Q: The target is a bacterial inosine-5'-monophosphate dehydrogenase, possibly just one domain of it, and the binder is a 63-residue minibinder.

Target sequence: MKTVAQILKSKPVDTVYKVRPSDSVLDALTLMAEARIGAVLVSEDDRAIVGIFTERDYARKVALMGRTSVDTPVRDVMTSAVRYVSPEQTNEECMTLMTQHRIRHLPVMKDGELVGLLSIGDLVKAIITEQQFTIDQLENYIMGGSAALVGTSPSRPS

Starting binder: DDDDDDAELFEAVVSEFERDGALDDRQRRRIERLRRNPGVFGSGAFVQFYMLFEKYLLRRRRR

Here is the predicted structure of the unmutated complex.
Amino acid sequence: MKTVAQILKSKPVDTVYKVRPSDSVLDALTLMAEARIGAVLVSEDDRAIVGIFTERDYARKVALMGRTSVDTPVRDVMTSAVRYVSPEQTNEECMTLMTQHRIRHLPVMKDGELVGLLSIGDLVKAIITEQQFTIDQLENYIMGGSAALVGTSPSRPS
Amino acid sequence: DDDDDDAELFEAVVSEFERDGALDDRQRRRIERLRRNPGVFGSGAFVQFYMLFEKYLLRRRRR
Repeated sequence: MKTVAQILKSKPVDTVYKVRPSDSVLDALTLMAEARIGAVLVSEDDRAIVGIFTERDYARKVALMGRTSVDTPVRDVMTSAVRYVSPEQTNEECMTLMTQHRIRHLPVMKDGELVGLLSIGDLVKAIITEQQFTIDQLENYIMGGSAALVGTSPSRPS
Repeated sequence: DDDDDDAELFEAVVSEFERDGALDDRQRRRIERLRRNPGVFGSGAFVQFYMLFEKYLLRRRRR
């Protein structure tokens, strides 16, 4: 039920960090370490996102492949098939995209401009919160108003 | 699910470091702290671990 816009509003204000495709993996890792984040966007000219580079990309494509972070440009190991969403899409649509494409981050674009970045953790938290609210409403209905449906006294304190 | 994949990936990287040489006590303590952190990927904690070992691995490869 929540939209991407609502999820972004509930996050602390975050800068979305970027590197250029020609920057080294070491440059990207340094920025990620300083900002304490697990992913950076890859952009040629601040408008076009050409990829995303993540801690998982480093582990799979650099460390386990015996490459060095100083000698490897980000373009060689980034995820280049970036999928994005709009602020009007729902958390359920975003989770479906992440599951289908096995991705954990979605850039949010509005009118060709980057307005945020969602992680799978952001979506899971929003889904869990929404499901807990629904469960609470059903429990209130059963405990507070529907005891007669099961043929017992309705008023059991606490 | 994804958390299990992250743990496997982390241990694979640790195994590469161990295969390349002996870890000292500080490095072992850092690895153990990261093992206890279920969100090692995505938080920047793995990058901090990598930066600790990058210098060591580069020296080993040049020899």

How does this design sit on the target?

A: The binder is largely helical, with an acidic N-terminus and an arginine-rich tail, and the prediction cannot place it reliably. All structures and binding effects here are computed rather than measured. Each mutant is built from, and compared with, the best design so far, called the parent sequence.

Q: Can I order F41Q, Y50F, E54N and R61Q together without worrying about losing binding?

A: No, binding likely drops. Binder position 41 lies in a loop, 50 and 54 in helix 3, and 61 in the tail. Neither design settles on the target, so contacts cannot explain the decline. The starting design remains the parent sequence.

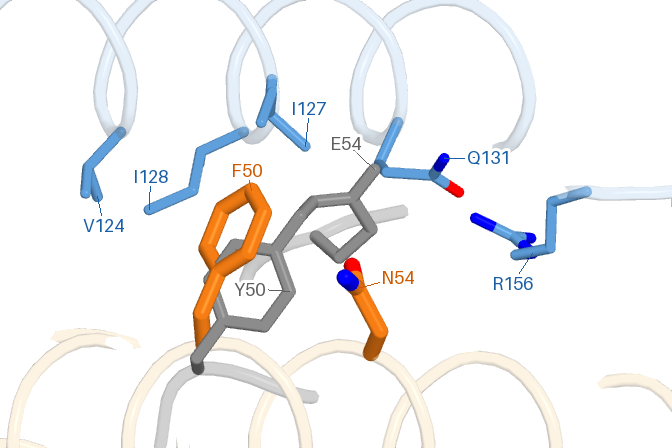
Y50F and E54N near target V124, I127, I128 and Q131, with the old binder overlaid on the new pose, old side chains gray, new ones orange and target residues blue. Throughout, dashed lines are the polar contacts of just the one model drawn; the text counts only contacts that most of the models share.

Q: Does F46R make this a better binder?

A: Yes, it is predicted to be far better. Replacing an aromatic ring in helix 3 with a long, positive side chain gives the binder a defined pose. R46 only grazes the target's E55, so charge attraction may help, but that slight contact hardly explains so large a gain. F46R is carried forward.

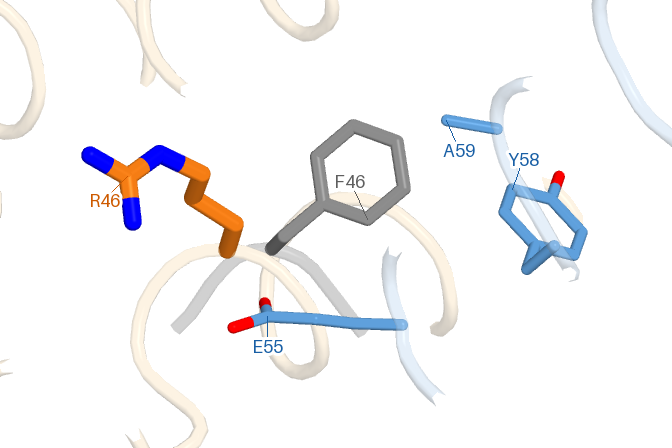
F46R with target E55, Y58 and A59.

Q: Does the pair Q48F and M51F cost us anything in binding?

A: Yes, a great deal of predicted binding is lost. In helix 3, Q48 rests against the target's A33 and hydrogen-bonds to its backbone, while M51 nestles among target L26, L29, T30 and A33. The mutant has no reliable pose. Phenylalanine cannot make that side-chain hydrogen bond and may be too bulky here, though either mutation could be responsible. Both are dropped.

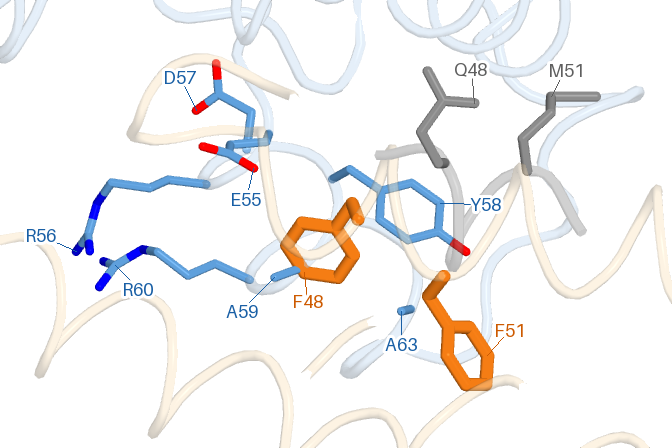
M51F and Q48F overlaid on the parent's pose, with target E55, R56, Y58 and A59.

Q: Is D2M an upgrade?

A: No, more of a sidegrade in the prediction. At the start of helix 1, D2 forms a salt bridge with the target's R102. M2 instead lies against target R104 and I120, with a backbone hydrogen bond to R104, while the binder's D5 takes over the bridge to R102. The exchange seems to balance out, and the parent sequence stays.

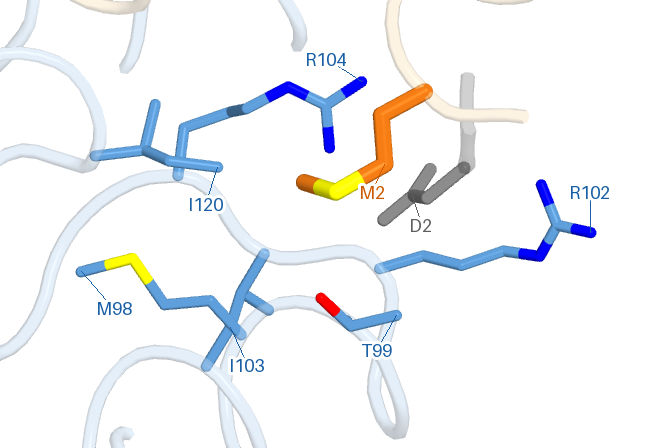
D2M with target R102, R104 and I120.

Q: Can I order S43P with M51H without risking binding?

A: Yes, binding is expected to improve. H51 keeps methionine's contacts with target L29, T30 and A33, gives up L26, and adds a hydrogen bond to T30, so a polar ring appears to suit this partly polar patch. Position 43, also in helix 3, shifts from brushing target R36 and I37 to brushing G38 and E55.

The binder's R46 now forms a salt bridge with target E55. Meanwhile, binder D5 loses its bridge to R56, G42 its backbone hydrogen bond to G38, and V47 its contact with E55. Neither mutation can take sole credit, and both join the parent sequence.

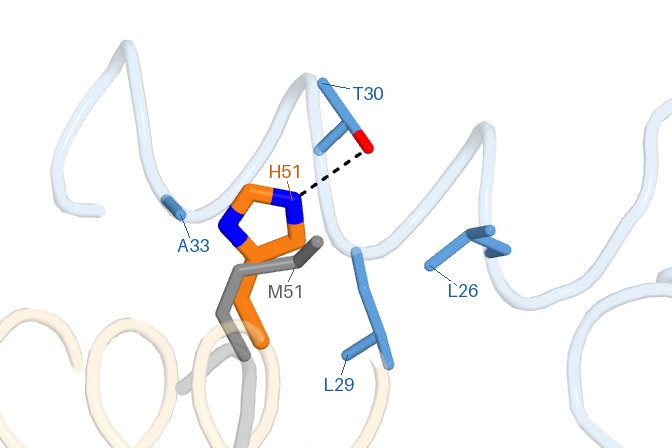
M51H with target L26, L29, T30 and A33.

Q: Does D5E make this a better binder?

A: No, predicted binding is about the same. D5, in helix 1, hardly reaches the target's R56, whereas the longer glutamate leans on it and forms a salt bridge. Such bridges may gain little when they compete with water. The parent sequence keeps D5.

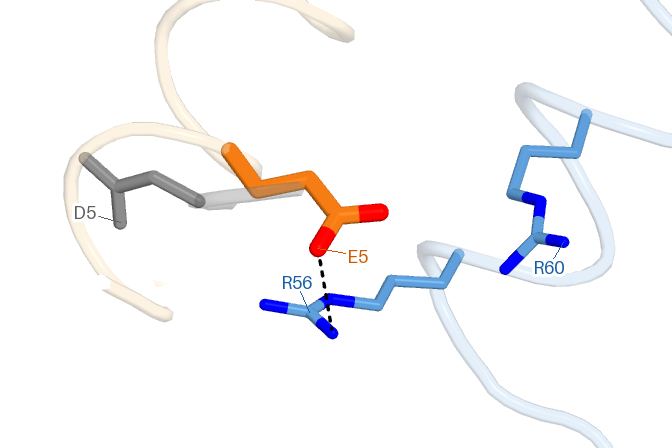
D5E with target R56 and R60.

Q: Does D2M cost us anything on this parent sequence?

A: Yes, the prediction shows a large loss. D2 here makes a backbone hydrogen bond to the target's R56, and with methionine the binder no longer finds a dependable position. Methionine has the same backbone groups and was tolerated earlier, so the contacts offer no clear explanation. D2 stays.

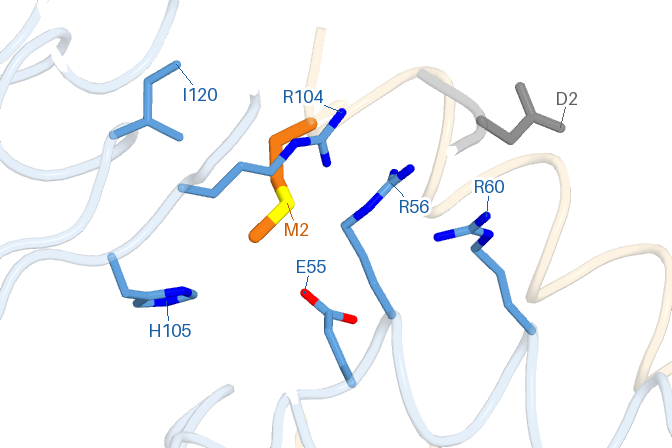
D2M overlaid on the parent's pose, with target R56, R104 and I120.

Q: Is the combination of D2E, D6W, G44S and V47Q an upgrade?

A: No, a steep predicted downgrade. In helix 1, D2 has its backbone bond to target R56, and D6 forms salt bridges with R56 and R104, despite the like-charged E55 nearby. In helix 3, G44 skims target R36 and I37, and V47 sits against M32 and A33. The mutant cannot be placed reliably. Removing D6's charge and making a hydrophobic contact polar are both plausible causes. None of the mutations is kept.

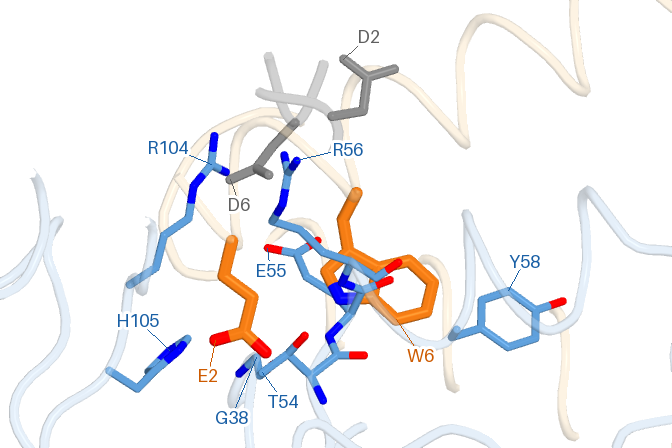
D6W and D2E overlaid on the parent's pose, with target E55, R56 and R104.

Q: Can I order E54Y without worrying about losing binding?

A: No, binding likely drops sharply. E54, in helix 3, fits against the target's Y58 and S69 and hydrogen-bonds to both. Tyrosine alone is enough to unsettle the pose, perhaps because its rigid ring cannot put a hydrogen-bond acceptor where the carboxylate sits. E54 stays.

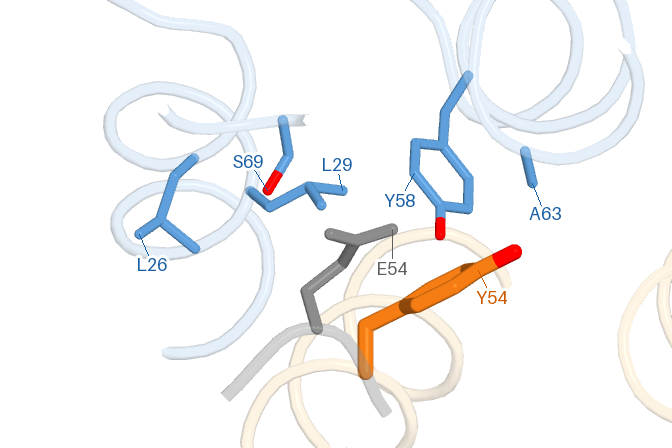
E54Y overlaid on the parent's pose, with target L29, Y58 and S69.

Q: Do D2M, D3L, E16K and F53M together make this a better binder?

A: Yes, they are predicted to. M2 trades the backbone bond to target R56 for one to R104 and settles against R104 and I120, while the binder's D5 gains a salt bridge to R104. Farther along helix 1, K16 lies against target L64, which glutamate only grazed, probably using lysine's long hydrocarbon stem.

L3 gives up aspartate's faint contact with target R104, and position 53 has no lasting contact either way. D2M alone was harmful on this same parent sequence, so its companions evidently matter, though their shares are unknown. All four are carried forward.

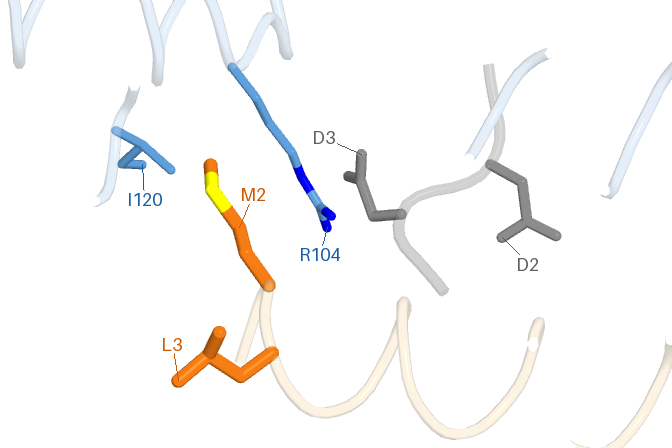
D2M and D3L with target R104 and I120, the old binder overlaid on the new pose.

Q: Does G44A cost us anything?

A: No cost; predicted binding holds. The added methyl in helix 3 firms up a light contact with target R36 and I37, and the binder's P43 and V47 now press on target E55. However, binder Q48 stops resting on R36, which may offset this. The parent sequence keeps G44.

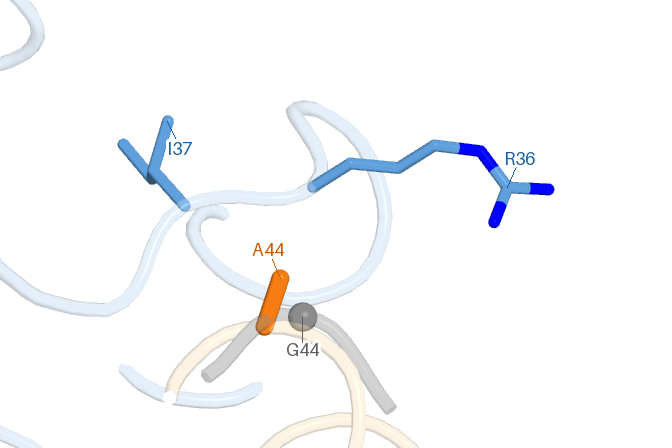
G44A with target R36 and I37.

Q: Is the set M2L, D5N, L9I and Y50D an upgrade?

A: No, a major downgrade by prediction. All four positions touch the target: M2 at R104 and I120, D5 through its salt bridge to R104, L9 along R56, A59 and R60, and Y50 against Y58. The mutant has no settled pose. Replacing an aromatic contact with a short acid, or moving the branch point of L9, could spoil the fit, but neither is tested alone. The set is dropped.

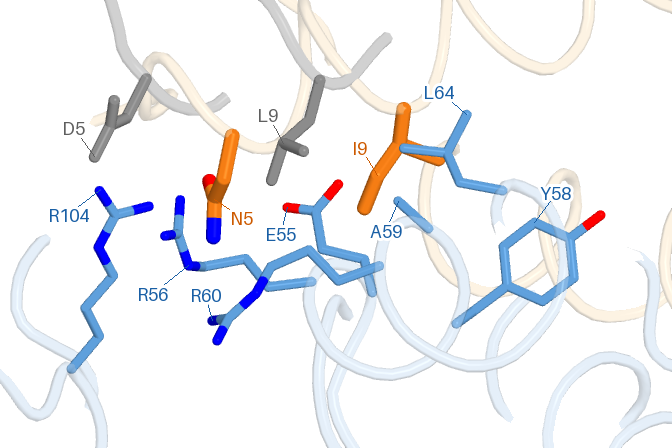
L9I and D5N overlaid on the parent's pose, with target R56, A59, R60 and R104.

Q: Can I order D5E on the current parent sequence without losing binding?

A: Yes, binding is expected to hold steady. D5 pairs with the target's R104, and glutamate extends the salt bridges to R56 and R102 as well. Again, extra charge pairing here brings no clear gain, so D5 stays.

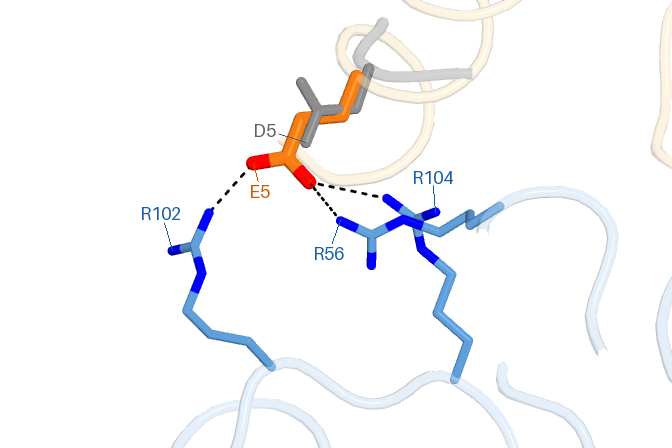
D5E with target R56, R102 and R104.

Q: Does D1S with G44A make this a better binder?

A: No, the prediction is essentially unchanged. The binder's first residue makes no persistent contact as aspartate or serine. A44 rests on target R36, and once more binder P43 and V47 gain contact with E55 while Q48 stops leaning on R36. Neither mutation is adopted.

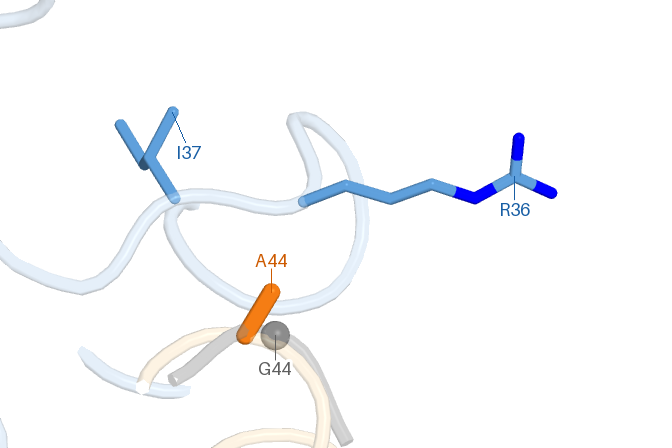
G44A, from the mutant that also carries D1S, with target R36 and I37.

Q: Do D6W, R46Y, Y50V and H51F cost us anything?

A: Yes, predicted binding falls heavily, and no trustworthy pose remains. These side chains cannot reproduce D6's salt bridges to target R56 and R104, R46's bridge to E55, or H51's hydrogen bond to T30. Valine also offers target Y58 less surface than Y50 does. The blame cannot be divided, and the parent sequence stands.

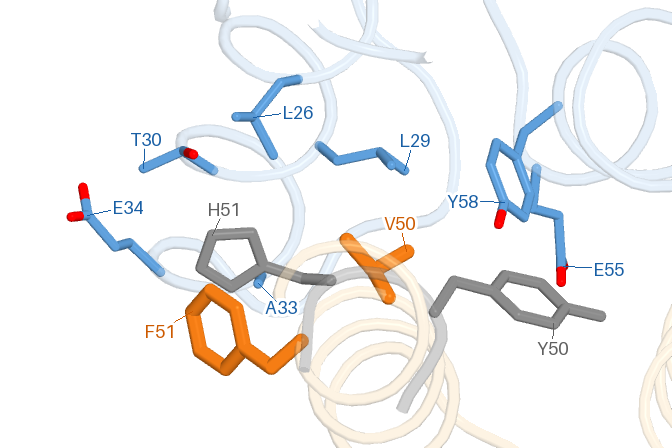
H51F and Y50V overlaid on the parent's pose, with target L29, T30, A33 and Y58.

Q: Is M2E an upgrade?

A: No, a predicted sidegrade. Glutamate only skims target R104 and I120, without methionine's close fit or backbone hydrogen bond. Those contacts therefore seem dispensable, unless attraction to nearby target arginines compensates. M2 stays.

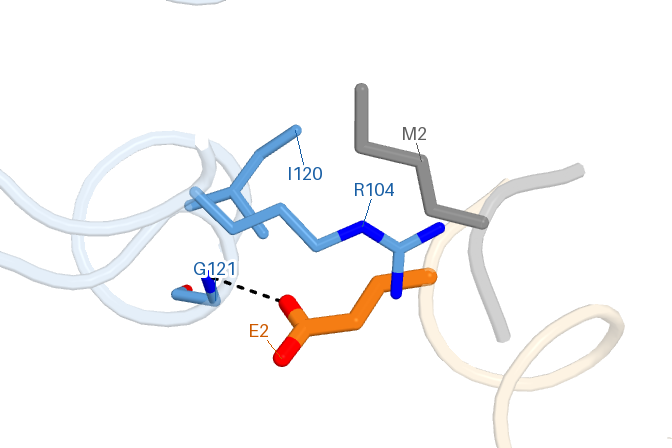
M2E with target R104, I120 and G121.

Q: Can I order D4E without worrying about losing binding?

A: Yes, binding is predicted to stay level. Neither acid at this helix 1 position touches the target consistently. The neighboring D5 loses its salt bridge to target R104, suggesting that this bridge is also expendable. D4 stays.

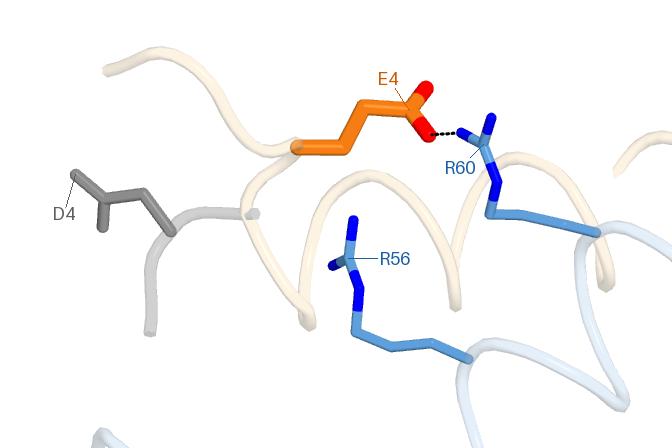
D4E with target R56 and R60, the old binder overlaid on the new pose.

Q: Which design comes out best?

A: The one carrying D2M, D3L, E16K, S43P, F46R, M51H and F53M. It is predicted to bind far better than the start, with a confidently modelled interface.

Final binder: DMLDDDAELFEAVVSKFERDGALDDRQRRRIERLRRNPGVFGPGARVQFYHLMEKYLLRRRRR

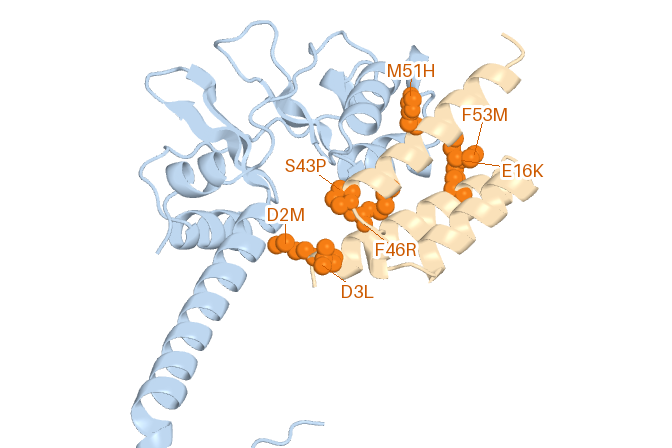
The final complex, with the target pale blue, the binder pale orange and side chains that differ from the start as orange spheres.

Q: What does this target want from a binder?

A: The predictions favor two helices combining nonpolar contacts with well-placed polar groups. The clearest evidence, from single mutations, supports arginine at binder position 46, opposite target E55, and glutamate at 54, hydrogen-bonding to target Y58 and S69.

The rest is inferred from the pose and from grouped mutations. Binder helix 3 offers hydrophobic V47 to target M32 and A33, aromatic Y50 to Y58, and hydrogen-bonding Q48 and H51 to A33, R36 and T30. Beyond these, binder L58 meets target V70, and R61 pairs with D71. Binder helix 1 sets acidic D6 against target R56 and R104, L9 along R56, A59 and R60, and A12, V13 and K16 around L64.

The predictions argue against tyrosine at 54 and, less certainly, against bulky aromatics at 6, 48 and 51 or short side chains at 50. The changes tried at 1, 4, 5 and 44 bring no predicted gain, even where they add contacts, and the effect of position 2 depends on the rest of the sequence.